Engineer: One arginine dominates this site. It sits in a loop near the middle of the target, long and positively charged, and the starting antibody meets it with several acids. The target is a DUF4176 domain-containing protein from Butyrivibrio; the binder is an antibody Fv. Numbering simply runs along each chain as shown.
Target sequence: MEKILPIGSVVKVKNLKKYMMIFGYLQSHGAHPDVCFDYVGVPYPEGNIDLRAHFGFQRSDIEQVVFEGYRDDDFEGIEKLFEIKDTYMKEKRKGEENQ
Starting sequences, VH and VL: VH: QVQLQESGPGLVKPSETLSLTCTVSGGSISGGGYDWGWIRQPPGKGLEWIGSILYNGSTLYNPSLKSRVTISVDTSKNQFSLKMNSMTAADTAVYYCAREVPNSWLWRDDPPEGGFDYWGQGTLVTVSS VL: QSALTQPPSVSGAPGQRVAISCTGSSANLEGGFDLHWYQQLPRTAPKLLIYGDNKRPSGVPDRFSGSQSGTSASLVITGLQPEDEADYFCQSYDLLQSADVFGTGTKVTVL

Predicted starting complex, target first:
């Protein structure tokens, strides 16, 4: 599994103009109702200054990790949530292929 | 094809409240992650954004108008509305409703890039006694 | 009030090239959101002409092109036609004000 980045990580995301600071996980947007986005970011350095400037993206959209945020043992719970998501998506894909 | 149509009174007395409604047809107001905006244009002048109601129900307002503007949505009627209190002669303008394309949530093959892609035809609102 | 400044007017003869500037600030042209252009023909609603800085919606001729760099953007019309006589507005999102902002508008006159 790809490594999950902590809150406060700063990343370069494909097709976004600014560096993003990760501030949330596992969110959806009405434009893509069947998609659970791995990350929600806010623009660096402004942060969560604005209701509209929340950006959703996937682990695969990250081109560069500029700064990796703080993690401790409590972060294990977040990693487990992503394991559950990844297993669900893998099993869903296998079920569709066996049809 | 999505179409927007403004409706409401064309004449408002000074100090009273403007109430406009935009009816959306050919698509759902709630179904695509779009934002929905109100823009006005005083005669012979430029465009001024009034405010928008976002896909998630949050609102953003022009700071110069914020104290007297409310935008709301009625998904059962596929409509969104503008209320503007304390109207004056300076508020005389053509009022447009418009749809804004999502501009911040990436999806692999089709990232949103923004823009007001559909506009109503506009309705003139005159503030006069 | 507008945070994006455009020249009030530009003019050209048929077939010529005209350019319309749009000047802003770091909060609106470097805030992370794209810049768009609208054409407003006389007595009509605005129409999206360029989105995503430089992309054309279906039906917009390729003689219209957009660009953006730093706190400045430009709309270029090549091969100017009589039907291009209209008002043109740039628009972006201002991150500091949390507001959509339109440019001051430019009237294009075809001589």
């Amino acid at each position: 599994m790809e490594k999950i980045l902590p809150i406060g990580s700063v990343v370069k995301v494909k097709n976004l103009k600014k560096y993003m600071m990760i501030f949330g996980y596992l969110q959806s947007h009405g434009a893509h109702p069947d998609v659970c986005f791995d990350y929600v970011g806010v623009p660096y350095p402004e942060g969560n200054i604005d209701l509209r400037a929340h950006f959703g993206f996937q682990r695969s959209d990250i081109e560069q990790v500029v700064f990796e945020g703080y993690r401790d043992d409590d972060f294990e719970g977040i990693e487990k949530l992503f394991e559950i998501k990844d297993t669900y998506m893998k099993e869903k894909r296998k079920g569709e292929e066996n049809q | 094809q999505v179409q927007l149509q403004e409706s409401g009174p064309g004449l408002v007395k000074p100090s009273e409240t403007l109430s406009l409604t935009c009816t959306v047809s050919g698509g759902s107001i709630s179904g695509g992650g779009y934002d929905w905006g109100w823009i006005r244009q005083p005669p012979g002048k430029g465009l001024e954004w009034i405010g928008s109601i976002l896909y998630n129900g949050s609102t953003l307002y022009n700071p110069s108008l914020k104290s007297r503007v409310t935008i709301s949505v009625d998904t059962s009627k596929n409509q969104f509305s503008l209320k503007m209190n304390s109207m004056t002669a300076a508020d005389t303008a053509v009022y447009y409703c418009a749809r804004e394309v999502p501009n911040s949530w990436l999806w692999r093959d089709d990232p949103p890039e923004g823009g007001f892609d559909y506009w109503g035809q506009g309705t003139l609102v005159t503030v006069s006694s | 009030q507008s945070a994006l400044t455009q020249p009030p007017s530009v003019s050209g003869a048929p077939g010529q090239r005209v350019a319309i500037s749009c000047t802003g600030s770091s909060a609106n042209l470097e805030g992370g959101f794209d810049l768009h252009w609208y054409q407003q023909l006389p007595r009509t609603a605005p129409k999206l002409l360029i989105y995503g800085d430089n992309k054309r919606p279906s039906g917009v001729p390729d003689r219209f092109s957009g660009s953006q760099s730093g706190t400045s953007a430009s709309l270029v019309i090549t091969g100017l036609q009589p039907e291009d006589e209209a008002d043109y507005f740039c628009q972006s999102y201002d991150l500091l004000q949390s507001a959509d902002v339109f440019g001051t508008g430019t009237k294009v006159t075809v001589l």

Analyst: That arginine is target R52. H:D35, H:E100 and L:D100 form salt bridges with it, while L:D34 and L:D53 do the same for target K17. Between them, H:W105 packs among target Q27, H29, F37, V40, H54 and G56. Every structure and verdict here is computed, a model's opinion of the interface and not a lab measurement.

Engineer: Is H:L60R + H:N103L + L:D53P, spread over CDR-H2, CDR-H3 and CDR-L2, predicted to make the binder bind the target better?

Analyst: No, it is predicted to bind worse, so the parent sequence stays. H:L60 packs on target R52, H:N103 only grazes R52 and F55, and L:D53 holds K17. The variant has no clear predicted placement, so new contacts can't be read. One likely factor is that H:L60R brings a positive charge towards R52.

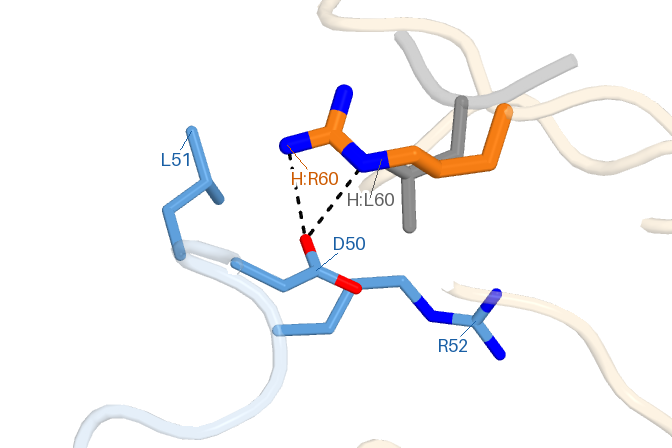
Close-up of H:L60R near target D50, L51 and R52, with the old side chain gray, the new one orange and the target's residues blue. The close-ups each come from a single predicted structure, whose polar contacts are dashed; the description keeps to bonds found in a majority of the models.

Engineer: After H:S104N + H:W107R in CDR-H3 and L:Y93H in CDR-L3, is the binder predicted to bind more or less avidly?

Analyst: More avidly, by prediction, and all three swaps join the parent sequence. H:S104 bonds to the backbone of target H54 and packs on F55. H:N104 keeps both and adds the backbone of R52, plus backbone pairing with G56. H:R107 gives up the tryptophan's packing on H32 and V35, and L:H93 keeps its hydrogen bond to D50. The larger polar side chain at H:104 may help, though the swaps came together.

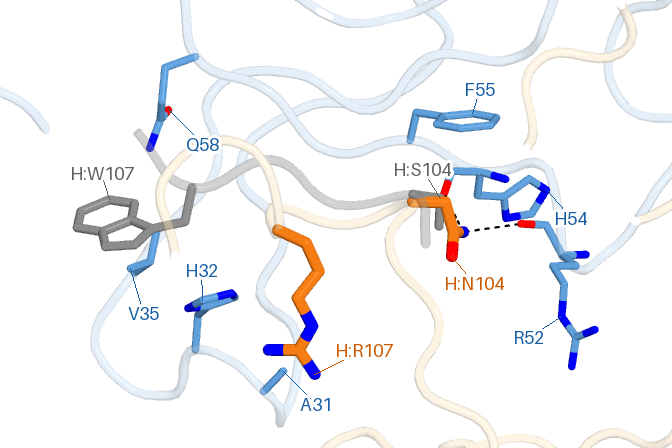
Close-up of H:S104N and H:W107R, with target A31, H32, V35, R52, H54, F55 and Q58.

Engineer: Should H:G33L + L:F33Y + L:D53Q go into the affinity-maturation round? They sit in CDR-H1, CDR-L1 and CDR-L2.

Analyst: No; it is predicted to undermine binding badly, and the parent sequence stands. H:G33 lightly touches target H29, G30 and A31, L:F33 packs on R52, A53 and F55, and L:D53 pairs with K17. The model finds no reliable placement for the variant. Glutamine has no charge to offer K17, which probably contributes.

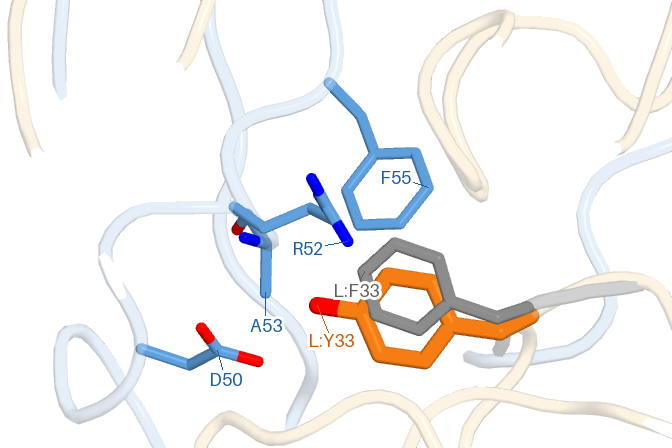
Close-up of L:F33Y, laid onto the earlier design's pose, with target D50, R52, A53 and F55.

Engineer: Is H:D35N + H:R108A + L:L35V predicted to make the binder bind the target better?

Analyst: No, it is predicted to bind far worse; nothing carries over. In CDR-H1, H:D35 has a salt bridge with target R52, but H:N35 only grazes it. That lost charge pairing is the likeliest reason. In CDR-H3, H:R108 lightly touches K14, N15 and D61, and the alanine touches nothing steadily. L:35, in CDR-L1, has no steady target contact either way.

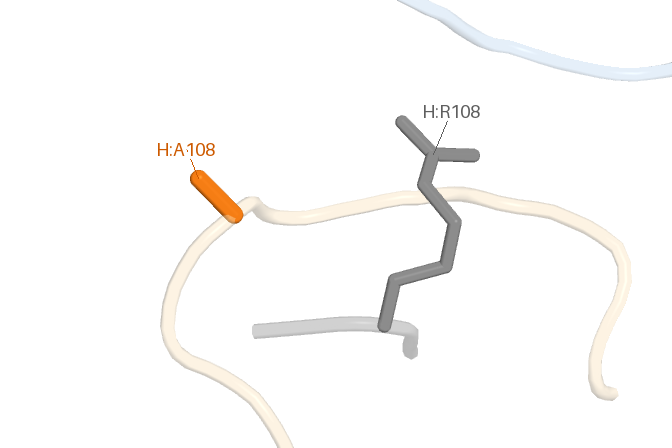
Close-up of H:R108A, with the old binder laid onto the new pose and no target residue close enough to be drawn.

Engineer: With H:G31H + H:W105Y + L:L95V, in CDR-H1, CDR-H3 and CDR-L3, is predicted binding more or less avid?

Analyst: Less avid, by prediction, so the parent sequence is unchanged. H:Y105 still packs on target H29 and G56 and keeps F37, but loses Q27, V40 and the tryptophan's bond to the backbone of H54. L:L95 packs on P43, E46 and D50; the valine makes only faint contacts. H:31 contributes little in either form. Smaller side chains at H:105 and L:95 probably fill the surface less well.

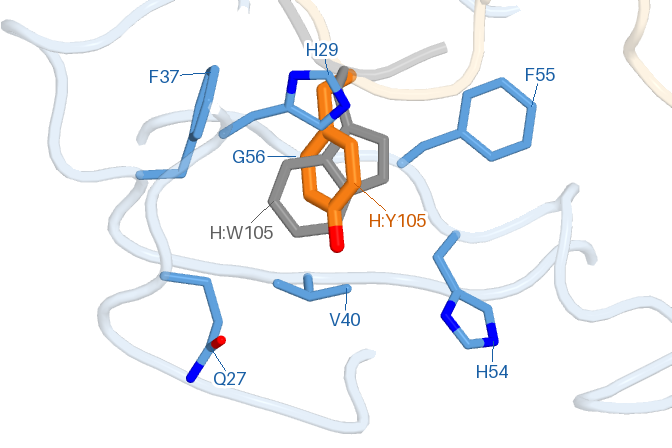
Close-up of H:W105Y, with target Q27, H29, F37, V40, H54, F55 and G56.

Engineer: Should H:L60F + L:G32V + L:S98D go into the affinity-maturation round?

Analyst: No; a large loss of binding is predicted, and the parent sequence stays. H:L60, in CDR-H2, packs on target L51 and R52. L:G32, in CDR-L1, brushes K17, K18 and F55. L:S98, in CDR-L3, bonds to D50 and the backbone of I49. With the swaps, no trustworthy pose emerges. An aspartate at L:98 would set one negative charge against another at D50, a plausible part of the problem.

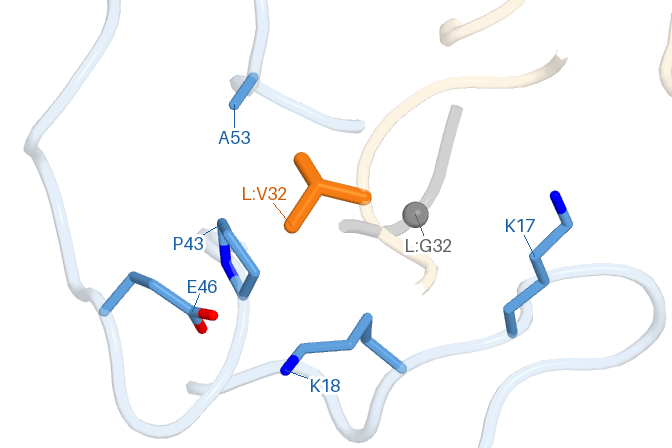
Close-up of L:G32V, with target K17, K18, P43, E46 and A53.

Engineer: Does H:Y55S in CDR-H2, with H:P102T + H:R108D in CDR-H3, improve predicted binding?

Analyst: Yes, predicted binding goes up, and all three swaps are carried forward. H:S55 keeps only a light touch on target H29, where the tyrosine packed. H:T102 now packs on R52, as does the unswapped H:L54. H:D108 lies near D61, an unfavorable match of like charges, so the added contacts at R52 are the likelier source of the gain.

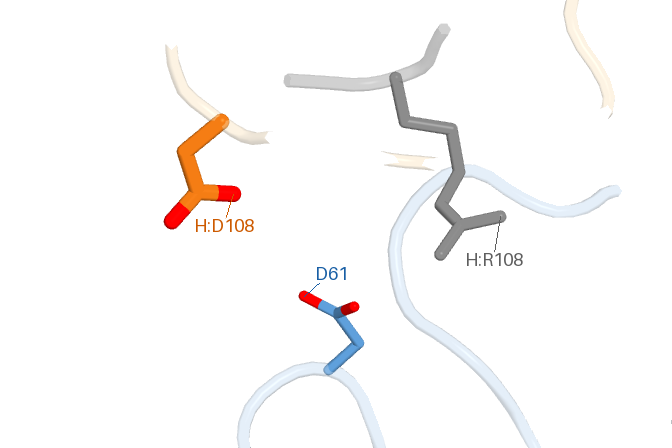
Close-up of H:R108D, with the old binder laid onto the new pose, and target D61.

Engineer: After H:L54K + H:L106F + L:S98N, is the binder predicted to hold the target more or less avidly?

Analyst: Much less avidly, by prediction; the parent sequence stands. H:L54, in CDR-H2, packs on target R52, while H:K54 has no steady contact, as like charges would suggest. In CDR-H3, H:F106 packs on N15 and L16 but loses the leucine's backbone pairing with G56. H:N104 also drops its bonds to H54 and G56. In CDR-L3, L:N98 packs on D50 without the serine's hydrogen bond.

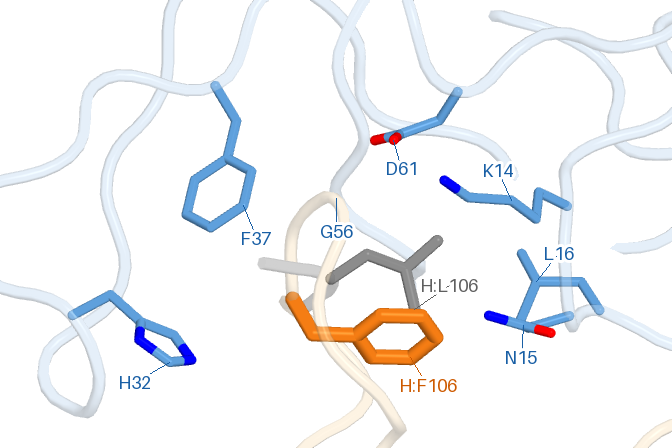
Close-up of H:L106F, with target K14, N15, L16, H32, F37, G56 and D61.

Engineer: Should H:G33L + H:T102R + L:D100S go into the affinity-maturation round?

Analyst: No; it is predicted to undermine binding severely, and nothing is kept. H:L33 gains packing on target A31. H:T102 packs on R52, but H:R102 puts a second positive charge beside it. L:D100, in CDR-L3, has a salt bridge with R52, and L:S100 manages only a hydrogen bond. Two changes that weaken the charge balance around R52 probably outweigh the contact at A31.

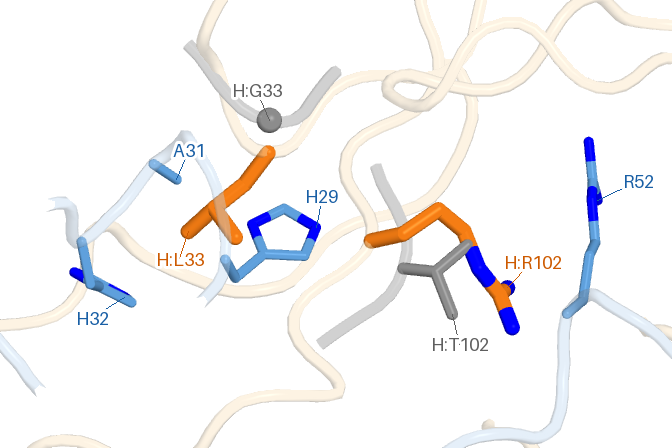
Close-up of H:G33L and H:T102R, with the old binder laid onto the new pose, and target H29, A31, H32 and R52.

Engineer: Is H:S55V + H:D108G + L:G32F predicted to make the binder bind better?

Analyst: No, it is predicted to bind far worse, so the parent sequence remains. L:F32 packs on target K18, M20, P43, A53 and F55, far more than the glycine touched. H:V55 still only brushes H29, and H:G108 lightly meets K14 and D61. Elsewhere, H:L54 loses R52, H:R107 loses H32 and H:N104 loses its pairing with G56. The bulky phenylalanine may gain its contacts at the heavy chain's expense.

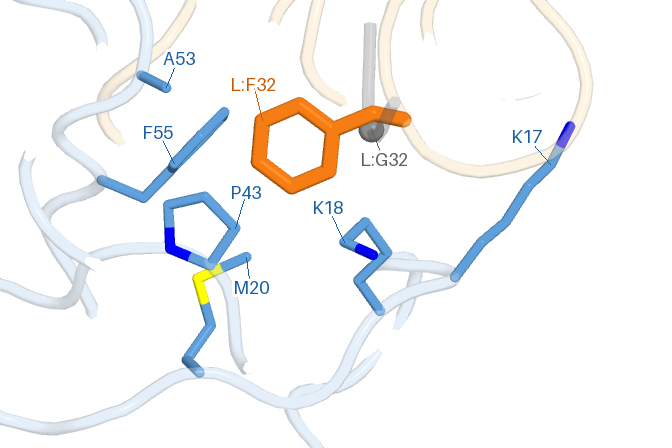
Close-up of L:G32F, with target K17, K18, M20, P43, A53 and F55.

Engineer: After H:G31S + L:F33L + L:H93Y, is predicted binding more or less avid?

Analyst: Much less avid, by prediction; the parent sequence stays. L:F33 packs on target R52, A53 and F55, but L:L33 keeps only F55, gaining a backbone bond to K17. L:H93 bonds to D50 and R52, while the tyrosine keeps just D50. H:S31 loses even the glycine's faint touch on G30. Losing the aromatic ring at L:33 is a likely contributor.

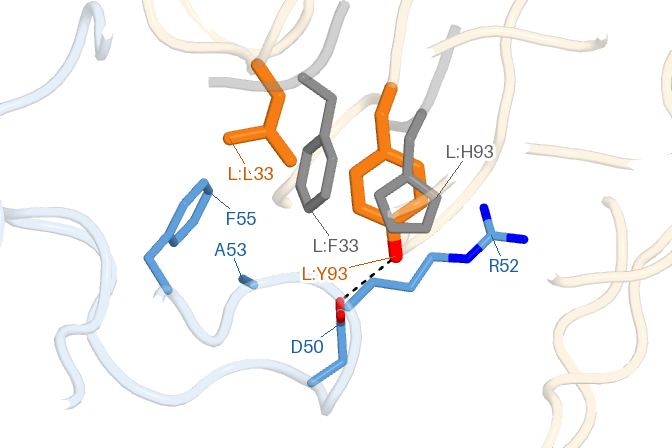
Close-up of L:F33L and L:H93Y, with target D50, R52, A53 and F55.

Engineer: Should H:L106K + L:G32S + L:L95I go into the affinity-maturation round?

Analyst: Yes; it is predicted to boost binding, and all three swaps enter the parent sequence. L:S32 packs on target L16 and F55 and bonds to the backbone of K17 and K18. H:K106 gives up the leucine's packing on L16 and pairing with G56. L:I95 keeps P43 and E46 but drops I49 and D50. Meanwhile H:D108 forms a salt bridge with K14, though L:D34 loses its own with K17. The small polar serine is a plausible help, not an isolated cause.

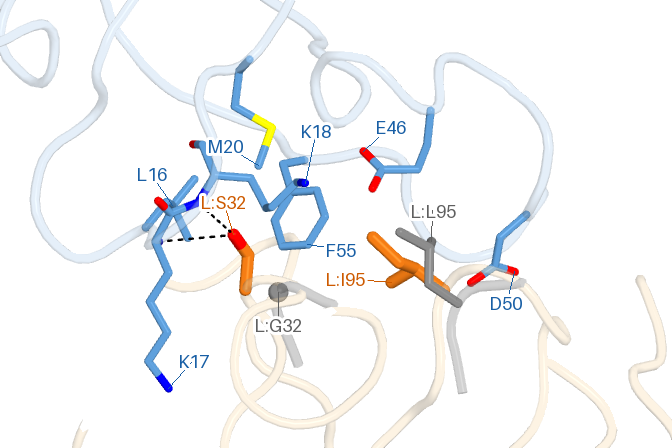
Close-up of L:L95I and L:G32S, with target L16, K17, K18, M20, E46, D50 and F55.

Engineer: Does H:D35E + H:L60G + L:S98I improve predicted binding?

Analyst: No, predicted binding drops sharply, and the parent sequence is kept. H:E35 retains the salt bridge with target R52 and also packs on it, but H:E100 loses its own. H:G60 barely meets R52, without the leucine's packing there and on L51. L:I98 packs on I49 and D50 but cannot replace the serine's hydrogen bond. Less side chain at H:60 and less polarity at L:98 both fit the loss.

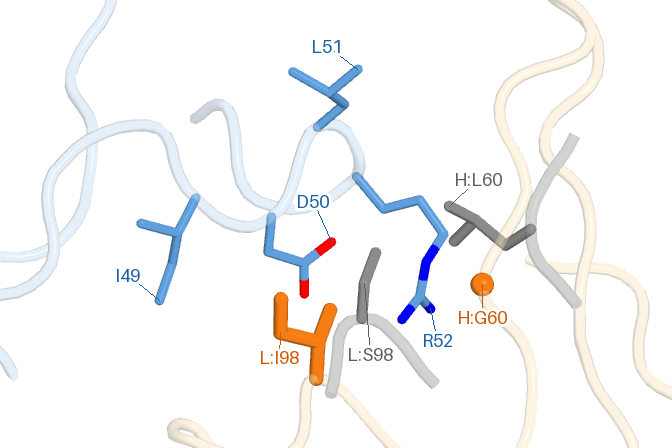
Close-up of L:S98I and H:L60G, with target I49, D50, L51 and R52.

Engineer: After H:G33Y + L:S32Q + L:D53Q, is the binder predicted to bind more or less avidly?

Analyst: Far less avidly, by prediction; nothing carries over. H:Y33 packs on target A31. L:Q32 keeps all the serine's contacts and adds K17 and M20. L:Q53, however, barely touches K17, where the aspartate had a salt bridge. That lost charge may matter, but L:D34 regains its pairing with K17, so the contacts don't fully explain so large a drop.

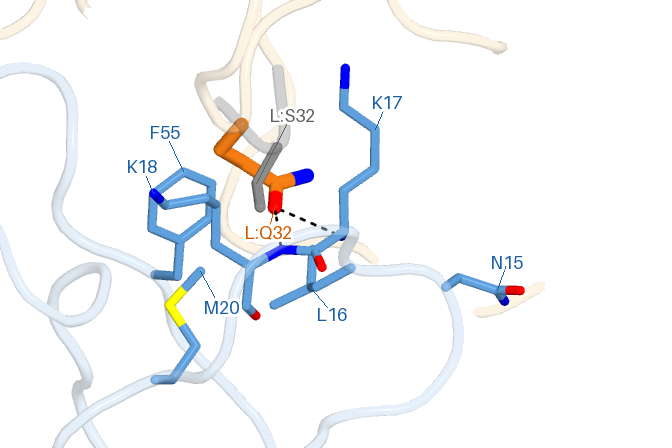
Close-up of L:S32Q, with target N15, L16, K17, K18, M20 and F55.

Engineer: Should H:R107W + L:H93Y + L:I95L go into the affinity-maturation round?

Analyst: No; it is predicted to undermine binding strongly, and the parent sequence stands. H:R107 packs on target H32, V35 and F37; the tryptophan keeps only H32. L:Y93 loses the histidine's bond to R52. L:L95 actually adds I49 to P43 and E46. H:D108 also loses its salt bridge with K14, a likely cost.

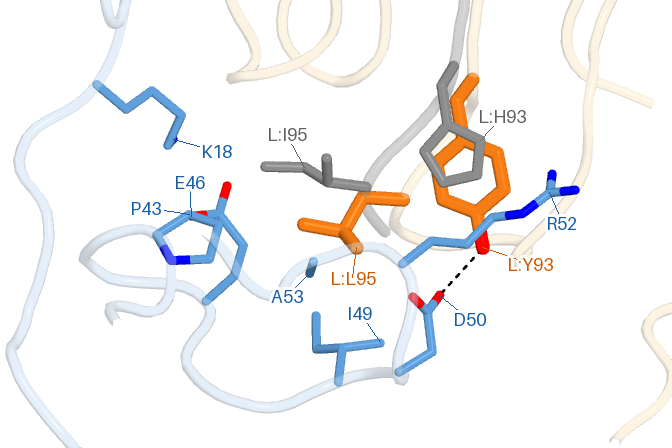
Close-up of L:I95L and L:H93Y, with target K18, P43, E46, I49, D50, R52 and A53.

Engineer: Is H:D108R + L:S32W + L:F33L predicted to make the binder bind better?

Analyst: No, it is predicted to bind far worse, so the parent sequence stays. H:D108 pairs with target K14, but H:R108 only grazes S60 and D61, as expected when a positive charge replaces a negative one near a lysine. L:W32 barely touches K17 and K18, losing the serine's packing and bonds. L:L33 keeps F55 but not R52 or A53.

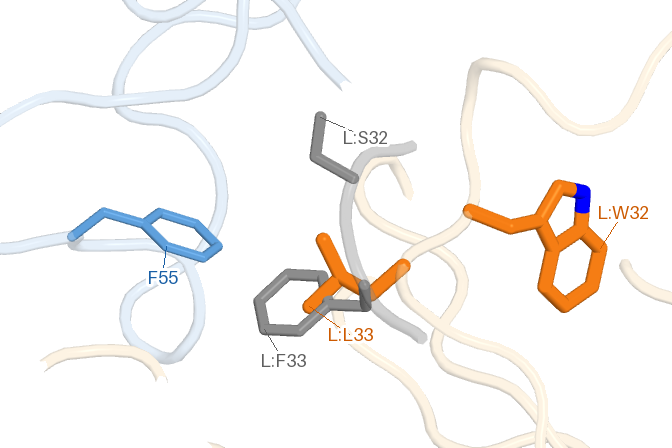
Close-up of L:S32W and L:F33L, with the old binder laid onto the new pose, and target F55.

Engineer: With H:W105A + H:D108Q + L:S98K, is predicted binding more or less avid?

Analyst: Much less avid, by prediction; all three swaps are dropped. H:W105 spans target Q27, H29, F37, V40, H54 and G56, H:D108 pairs with K14, and L:S98 bonds to D50. The variant has no dependable pose, so its contacts can't be compared. Alanine is far too small to replace the tryptophan's packing, which probably accounts for some of the loss.

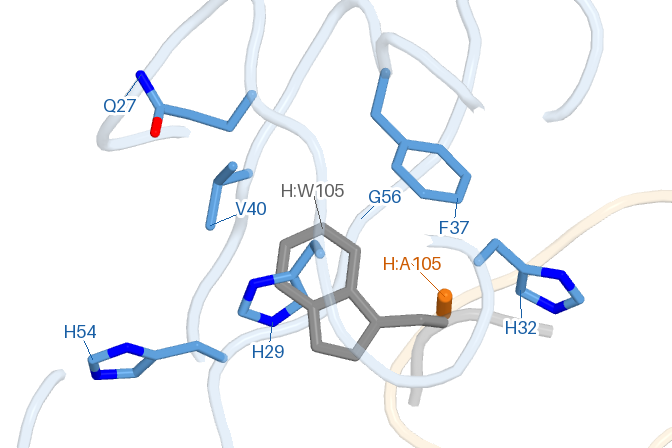
Close-up of H:W105A, with target Q27, H29, H32, F37, V40, H54 and G56.

Engineer: Should H:D110E + L:G31L + L:S32Y go into the affinity-maturation round?

Analyst: No; a large loss of binding is predicted, and the parent sequence is unchanged. H:E110 keeps the bond to target H32 and packs on it, and L:L31 packs on K18. L:Y32 reaches K18, P43 and E46, but loses the serine's packing on L16 and F55 and its bonds to the backbone of K17 and K18. L:F33 also loses F55. The bulkier tyrosine probably disturbs that neighborhood.

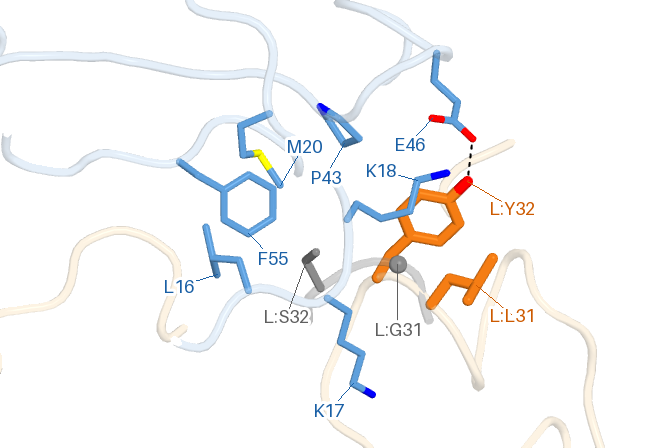
Close-up of L:S32Y and L:G31L, with target L16, K17, K18, M20, P43, E46 and F55.

Engineer: Which sequence ends up best, and what does it teach?

Analyst: The best is the parent sequence set by H:L106K + L:G32S + L:L95I, which also carries the six earlier accepted swaps. It is predicted to bind far better than the start.
Final sequences, VH and VL: VH: QVQLQESGPGLVKPSETLSLTCTVSGGSISGGGYDWGWIRQPPGKGLEWIGSILSNGSTLYNPSLKSRVTISVDTSKNQFSLKMNSMTAADTAVYYCAREVTNNWKRDDDPPEGGFDYWGQGTLVTVSS VL: QSALTQPPSVSGAPGQRVAISCTGSSANLEGSFDLHWYQQLPRTAPKLLIYGDNKRPSGVPDRFSGSQSGTSASLVITGLQPEDEADYFCQSHDILQSADVFGTGTKVTVL

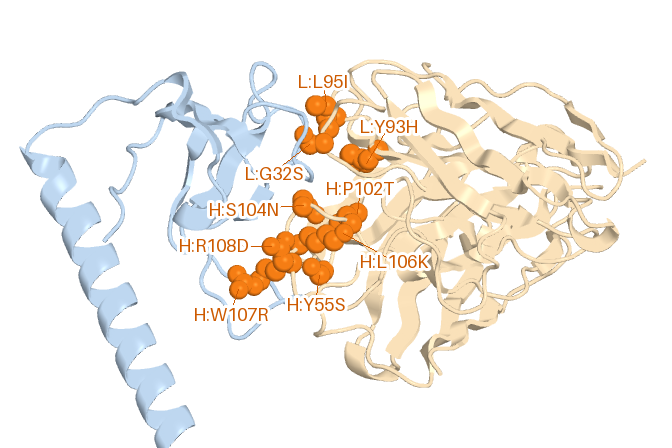
The whole final complex, target pale blue and binder pale orange, with side chains that differ from the start as orange spheres.

Engineer: So what does this target want from a binder?

Analyst: The predictions favor acids around target R52, at H:D35, H:E100 and L:D100, and another at L:D53 for K17. They favor a large aromatic at H:105, where tyrosine and alanine both sit in losing variants, and phenylalanine at L:33. H:L60 seems best left as leucine, and L:98 as a small, polar serine beside D50. L:32 favors serine; valine, phenylalanine, glutamine, tryptophan and tyrosine all appear in losing variants. H:104 suits asparagine, and H:108 an acid that can reach K14. Avoid positive charge near R52, bulk at H:G33, and neutral replacements for the key acids. Because every variant combines three swaps, these are leanings for each position, not proofs.